Interviewer: The target is a B3/B4 tRNA-binding domain-containing protein from Pseudomonadota.

Target sequence: MRFLYSTYMQHTFPSRVTGVLELDGIRADVTVTAEVATLTARALQRLEAEAEGAFPEVRAWRRAYSTMGLKPTRYRCASEALLRRLRKGGSLPTLHPLIDLCNAASAASAIPVAVFDLHHMVGDLEVRQAKGNETYLAFSGETEVPDPDEVIFADEEGNAHARRWANRQSRISAVSAETSHALIVAEALHEGGSADVAKLMSELAGMIGNRFEVTTDMELLLSPDAIYVSKDAGESRHVG

Starting minibinder: DERDELIEQLEDIAEDMQGAAKAMIKAARDPGLSPEEKREEIEELLKMFEEAFEEFMEVLEELREAR

Predicted structure:
Amino acid sequence: MRFLYSTYMQHTFPSRVTGVLELDGIRADVTVTAEVATLTARALQRLEAEAEGAFPEVRAWRRAYSTMGLKPTRYRCASEALLRRLRKGGSLPTLHPLIDLCNAASAASAIPVAVFDLHHMVGDLEVRQAKGNETYLAFSGETEVPDPDEVIFADEEGNAHARRWANRQSRISAVSAETSHALIVAEALHEGGSADVAKLMSELAGMIGNRFEVTTDMELLLSPDAIYVSKDAGESRHVG
Amino acid sequence: DERDELIEQLEDIAEDMQGAAKAMIKAARDPGLSPEEKREEIEELLKMFEEAFEEFMEVLEELREAR
């Protein structure tokens, strides 16, 4: 499979930097509490000084939401939402060791991080404007249709794996106890984002490799037209 | 419940406004920022505050009309 951005995304958000991690051998019985505690403490320390809405990382996403015609006060990227939850409640939910690591790292870096179970993804994953005929499965179990021109993560079957770019992830590719193969995507729009994404992805790769005892495939997509190609790139769900 | 969702939205927006206001004060006092950097930072934060205030008023009106 490939992970890529449409021409619209490349042109409209040329400052975007993306980090990708791919891994296999995920297990739900992994303990990550020490890493999560360290990362969330880092995020909480930063939140003591100022609210997340003032972070340069978050402000860049709010500008992107405005560019997409979305009110930043109503639609927040995932990292901002995690930071608000952490500020209000002092901790993040415990869901799955891989999700917990990624959410904590996202809060600590103020960079949104998405985790997709690749077994529920058909073909390539493209970040693009919706056509208006895609299917998005919400965590409530309801099926929604993303609005025309809304930025989504779309597979080749027309499943939307995320809505409003980094706003909400679909239940269809959510990591579960059965997940063994995942793609992790981190995206930054702020000045200095390439260094920050590189640091985030290196830290994640190290923690994941150590705790899950797996090899990760890490790649930085530093140009707007860069494409990630999976090591299993010779195999497709649409074998004709 | 729609009323509860609107109240939560108002709380979130109020926190955004408070955060922007506190960040403006911090920028004004920051010895590491030049006068030009302070003005730029405060102007962007004020814009964020104003946008949040507009949304607060819209959601508040929805709450006033809800049963």

Every structure and outcome here comes from computation, not measurement.

Assuming a binder with phenylalanine in place of Ala20 were built, would it beat the starting design?

Designer: Most likely, and by a wide margin. The starting design has no reliable predicted placement, whereas Phe20, on the binder's first helix, rests against the target's Arg62. Arginine offers a flat, broad surface that may suit an aromatic ring. This becomes the template, the best design so far, on which further substitutions are made.

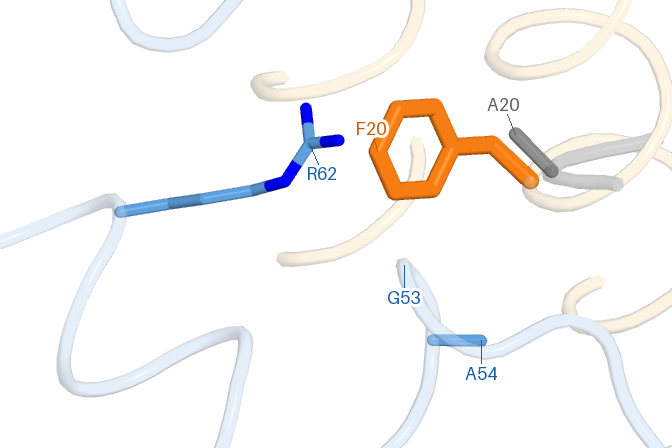
Phenylalanine (orange) in place of Ala20 (gray), with target residues Gly53, Ala54 and Arg62 (blue). These views use one predicted model apiece and draw its polar contacts as dashes; the description keeps to bonds found in a majority of the models.

Interviewer: Would leucine in place of Ala23 compromise the binder's hold?

Designer: Yes, probably severely. Ala23, on the first helix, only grazes the target's Ala54, and with leucine the model finds no convincing complex. Leucine's shape may fit poorly there.

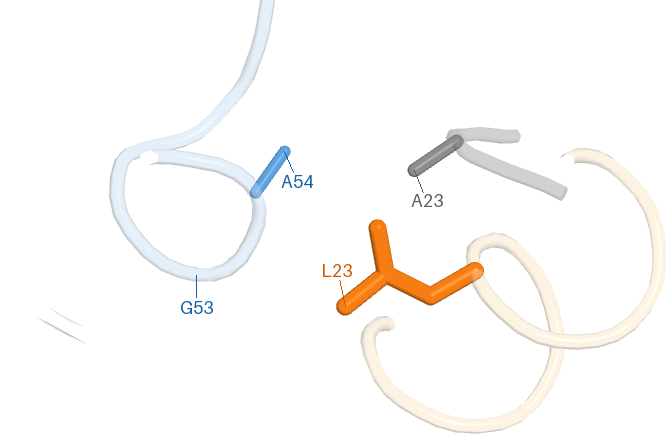
Leucine in place of Ala23, near the target's Gly53 and Ala54.

Interviewer: Would glutamate in place of Asp12 and glutamine in place of Glu55 make the binder better?

Designer: Probably not; it looks far worse. Asp12 forms salt bridges with the target's Arg84 and Lys88, and Glu55, on the second helix, with its Lys71 and Arg74. The variant has no dependable placement. Either lengthening one acid or neutralizing the other could be responsible.

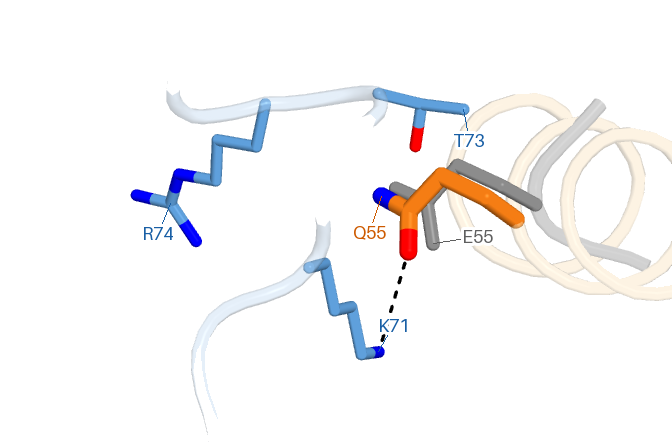
Glutamine in place of Glu55, near the target's Lys71, Thr73 and Arg74.

Interviewer: True or false: isoleucine in place of Phe20, with aspartate in place of Leu45, would boost affinity.

Designer: False; predicted affinity drops sharply. Phe20 and the second helix's Leu45 lie against the target's Arg62 and Arg59 respectively, and without them the docking becomes uncertain. Lost nonpolar packing is a plausible cause, at either position.

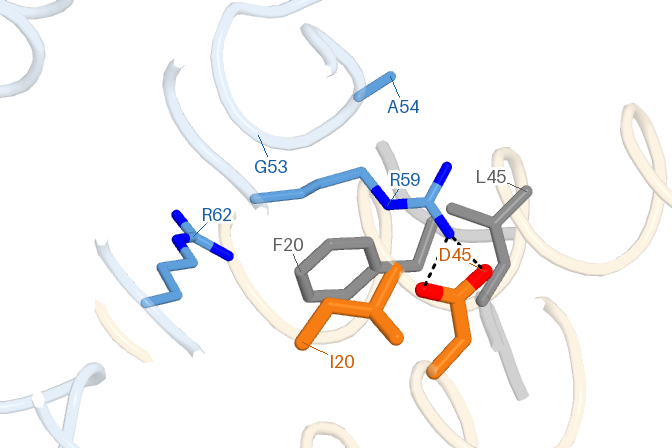
Isoleucine in place of Phe20 and aspartate in place of Leu45, near the target's Arg59 and Arg62.

Interviewer: Rank isoleucine in place of Ala23, plus aspartates in place of Glu44 and Glu55, against the template.

Designer: The template is predicted to bind more strongly. Both shorter acids keep their salt bridges, and Ile23 nestles against the target's Glu50 and Ala54, but the binder's Lys26 loses its bridge to Glu50. Bulk at 23 may disturb that edge, though the substitutions cannot be separated.

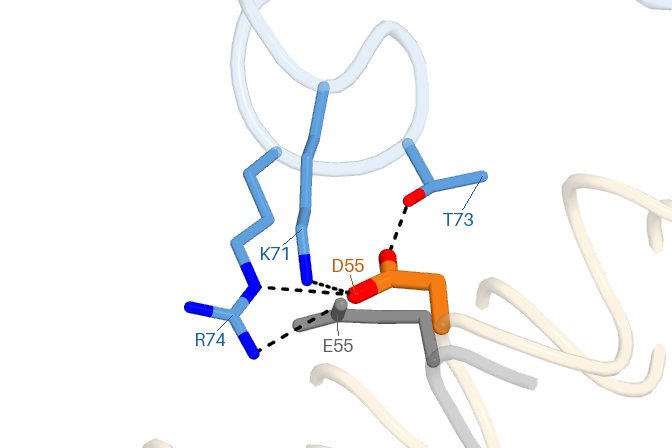
Aspartate in place of Glu55, near the target's Lys71, Thr73 and Arg74.

Interviewer: Would aspartate in place of Glu55 and isoleucine in place of Glu58 be preferred over the template?

Designer: No; neither design is expected to bind better. Both second-helix positions give up salt bridges to the target's Lys71, while Asp55 keeps the one to Arg74 and gains a hydrogen bond to Thr73, perhaps compensating.

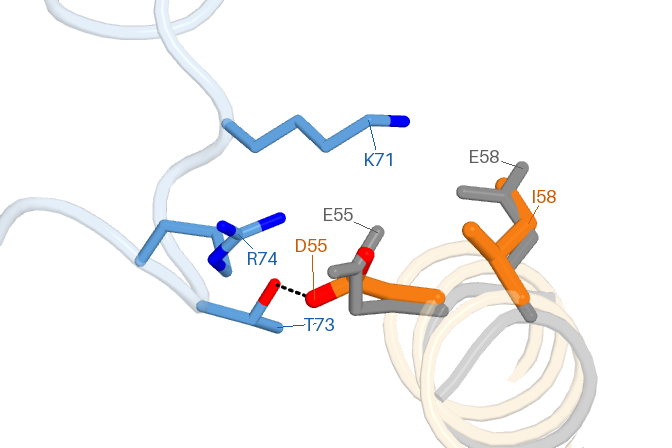
Aspartate in place of Glu55 and isoleucine in place of Glu58, near the target's Lys71, Thr73 and Arg74.

Interviewer: If built, would a design with histidine in place of Glu58 beat the template?

Designer: Probably not; they'd be even. Histidine merely brushes the target's Lys71, where glutamate forms a salt bridge, and the binder's Glu55 loses its bridge to Arg74. Those pairings seem dispensable.

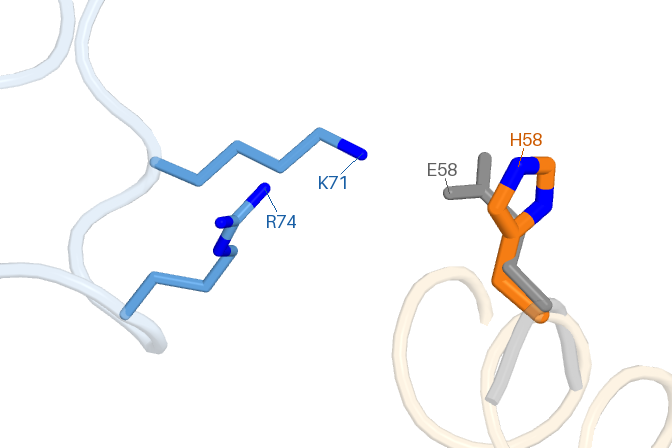
Histidine in place of Glu58, near the target's Lys71 and Arg74.

Interviewer: Would glutamine in place of Asp16, isoleucine in place of Leu45 and arginine in place of Glu51 compromise the hold?

Designer: Yes, likely by a lot. No clear complex emerges. In the template, Asp16 on the first helix pairs with the target's Arg62, Arg76 and Arg84, Leu45 leans on its Arg59, and Glu51 skims its Ser66. Removing acids and adding a positive charge probably suits this basic surface poorly.

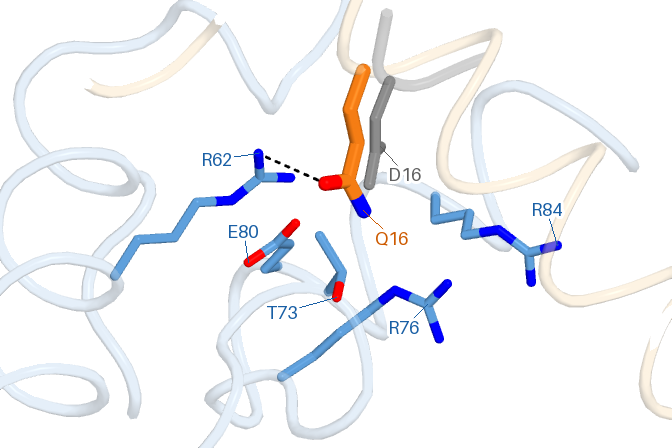
Glutamine in place of Asp16, near the target's Arg62, Arg76 and Arg84.

Interviewer: Would tyrosine in place of Gln9 and aspartate in place of Glu55 make the binder better?

Designer: Probably, yes, and much better. Gln9, on the first helix, makes no lasting contact, but Tyr9 hydrogen-bonds to the target's Thr73 and lies against both it and Arg74. The binder's Asp55 also hydrogen-bonds to Thr73, though its salt bridges go, and Ile13 now touches that threonine. A closer fit around this target loop may explain the gain. Both substitutions enter the template.

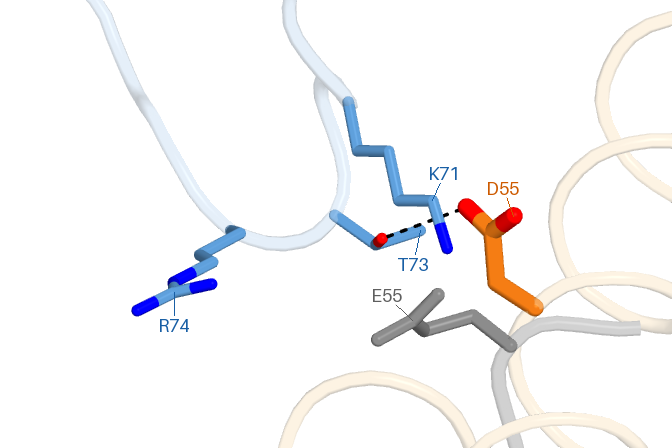
Aspartate in place of Glu55, near the target's Lys71, Thr73 and Arg74.

Interviewer: True or false: glutamines in place of Asp16 and Glu51 would boost affinity.

Designer: False; computed affinity falls steeply. Gln16 hydrogen-bonds to the target's Arg62 and the backbone of Thr73, but cannot form aspartate's salt bridges. Position 51 hardly meets the target either way, so lost charge at 16 is the likelier cause.

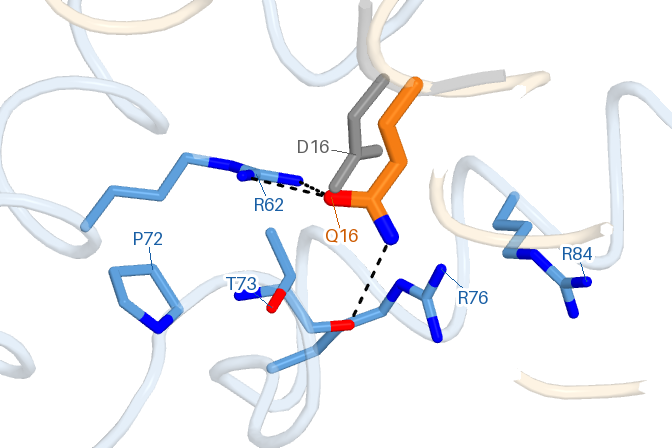
Glutamine in place of Asp16, near the target's Arg62, Thr73, Arg76 and Arg84.

Interviewer: Which binds more strongly, the template or a design with serine in place of Glu41?

Designer: The template, by a large predicted margin. Glu41, on the second helix, forms a salt bridge with the target's Arg59. Serine is short and neutral, and this substitution alone leaves the placement uncertain, suggesting that the bridge is an anchor.

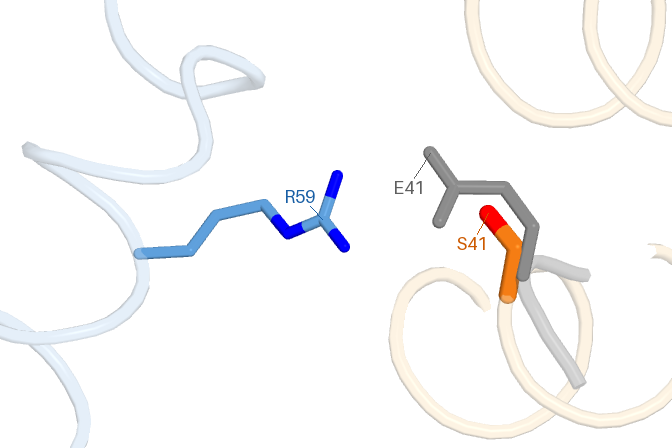
Serine in place of Glu41, near the target's Arg59.

Interviewer: Would arginine in place of Lys26 be preferred?

Designer: No; neither is predicted to bind better. From the first helix, both hydrogen-bond to the backbone of the target's Ala49. Arginine trades a salt bridge with neighboring Glu50 for packing, apparently an even exchange.

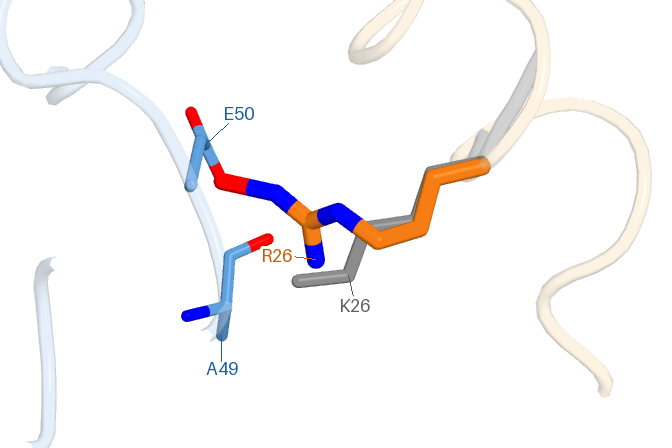
Arginine in place of Lys26, near the target's Ala49 and Glu50.

Interviewer: Suppose a design had serine in place of Asp12, glutamine in place of Asp16 and lysine in place of Glu54. Would it beat the template?

Designer: Probably not; it would fall far short. Both aspartates pair with the target's Arg84, while Glu54 has no regular partner. The variant lacks a credible docking, perhaps again because acids facing the arginines are gone.

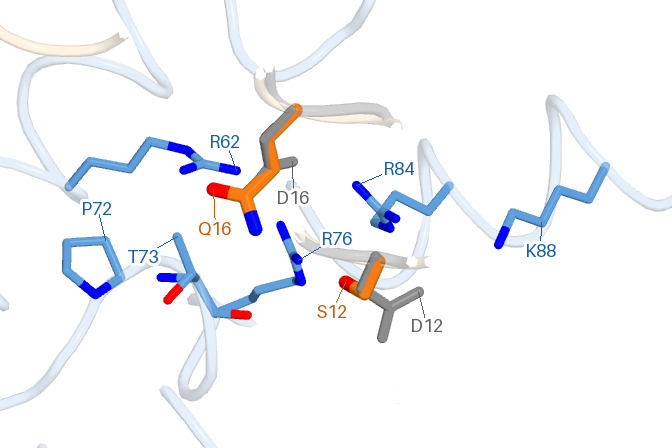
Glutamine in place of Asp16 and serine in place of Asp12, overlaid on the template's pose near the target's Arg62, Arg76 and Arg84.

Interviewer: Would glutamine in place of Glu41 and tyrosine in place of Asp55 compromise the hold?

Designer: Yes, probably badly. The model can no longer place the binder with confidence. Losing the bridge to the target's Arg59 may suffice, as serine at 41 suggests, though tyrosine could also crowd the target's Lys71 and Thr73, where Asp55 sits.

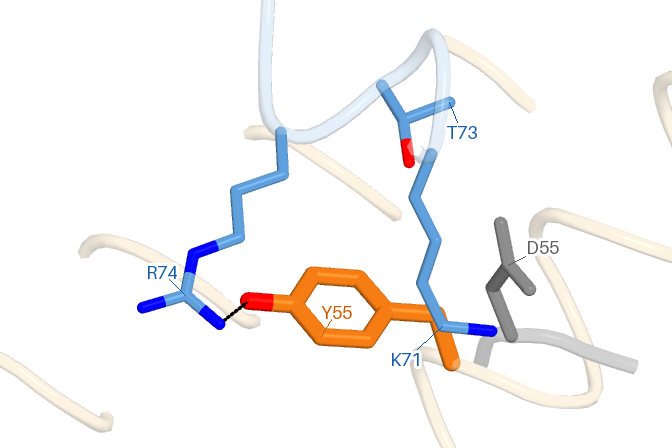
Tyrosine in place of Asp55, near the target's Lys71, Thr73 and Arg74.

Interviewer: Would serine in place of Asp12, aspartate in place of Glu44 and phenylalanine in place of Met48 improve the binder?

Designer: Probably, yes. Ser12 swaps a salt bridge with the target's Arg84 for hydrogen bonds to it and Arg76. On the second helix, Asp44 keeps the bridges to the target's Arg59 and Arg63, while Phe48 spreads across Arg59, Arg62 and Arg63, where methionine meets only Arg59. That broader packing may help, but no substitution is isolated. All three join the template.

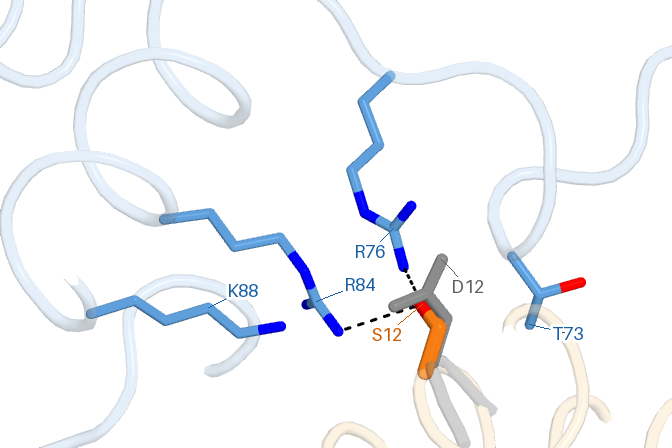
Serine in place of Asp12, near the target's Arg76 and Arg84.

Interviewer: True or false: on this template, arginine in place of Lys26 would boost affinity.

Designer: False; predicted affinity stays level. Arginine keeps the hydrogen bond to the target's Ala49 and adds a salt bridge to Glu50. Competition from water may make that bridge worth little.

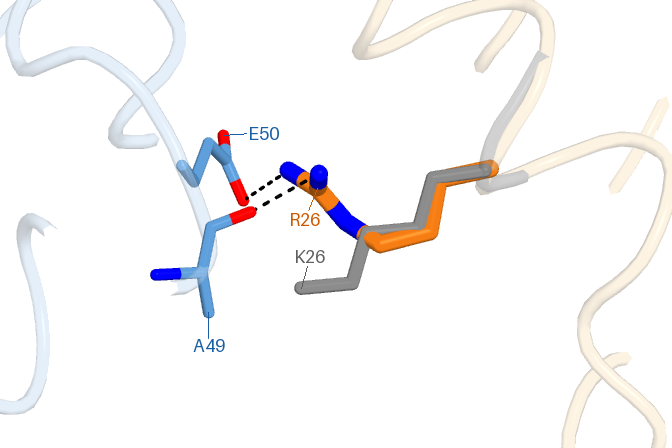
Arginine in place of Lys26, near the target's Ala49 and Glu50.

Interviewer: Rank aspartate in place of Glu15, arginine in place of Lys26 and glutamine in place of Glu43, together, against the template.

Designer: They look equivalent in the predictions. Asp15, on the first helix, keeps bridges to the target's Arg84 and Lys88 and adds Arg87, but nears the target's Glu52, whose like charge may offset that. Arg26 pairs with the target's Glu50, and position 43 stays off the interface.

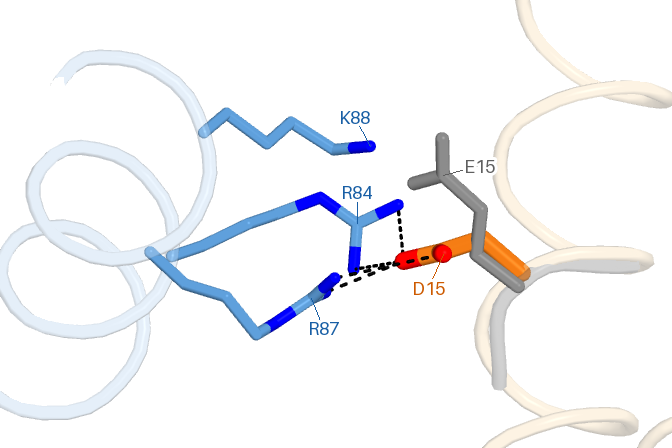
Aspartate in place of Glu15, near the target's Arg84, Arg87 and Lys88.

Interviewer: Which design comes out best overall?

Designer: The one carrying Tyr9, Ser12, Phe20, Asp44, Phe48 and Asp55. It has a confidently modelled interface and is predicted to bind far better than the start.

Final sequence: DERDELIEYLESIAEDMQGFAKAMIKAARDPGLSPEEKREEIEDLLKFFEEAFEDFMEVLEELREAR

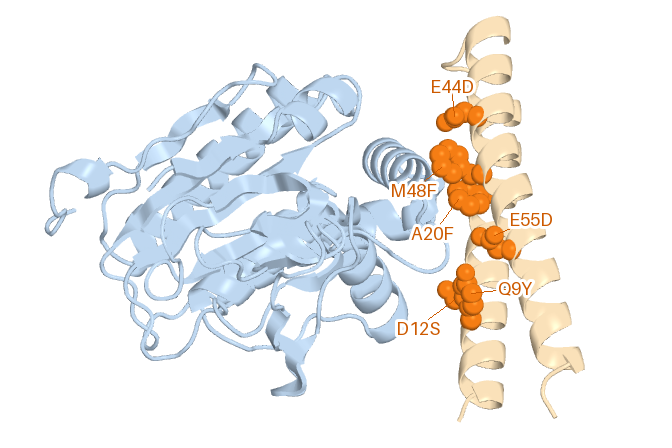
The final complex, with the target pale blue, the binder pale orange and side chains that differ from the start as orange spheres.

Interviewer: What does this target want from a binder?

Designer: The predictions favor well-placed acids and aromatic rings against an arginine-rich surface. The best-supported acids are Glu41, facing the target's Arg59, and Asp16, among its Arg62, Arg76 and Arg84. Phenylalanine at 20 gives the clearest packing gain, and Leu45 adds nonpolar contact. Tyr9 with Asp55, around the target's Thr73, is favored as a pair, and Ser12, Asp44 and Phe48 as a group.

Binder positions 15, 26, 43 and 58 tolerate the substitutions tried, and an extra salt bridge does not guarantee a gain. The predictions favor keeping position 23 small, and they argue against removing the ring at 20 or neutralizing the acids at 16 and 41.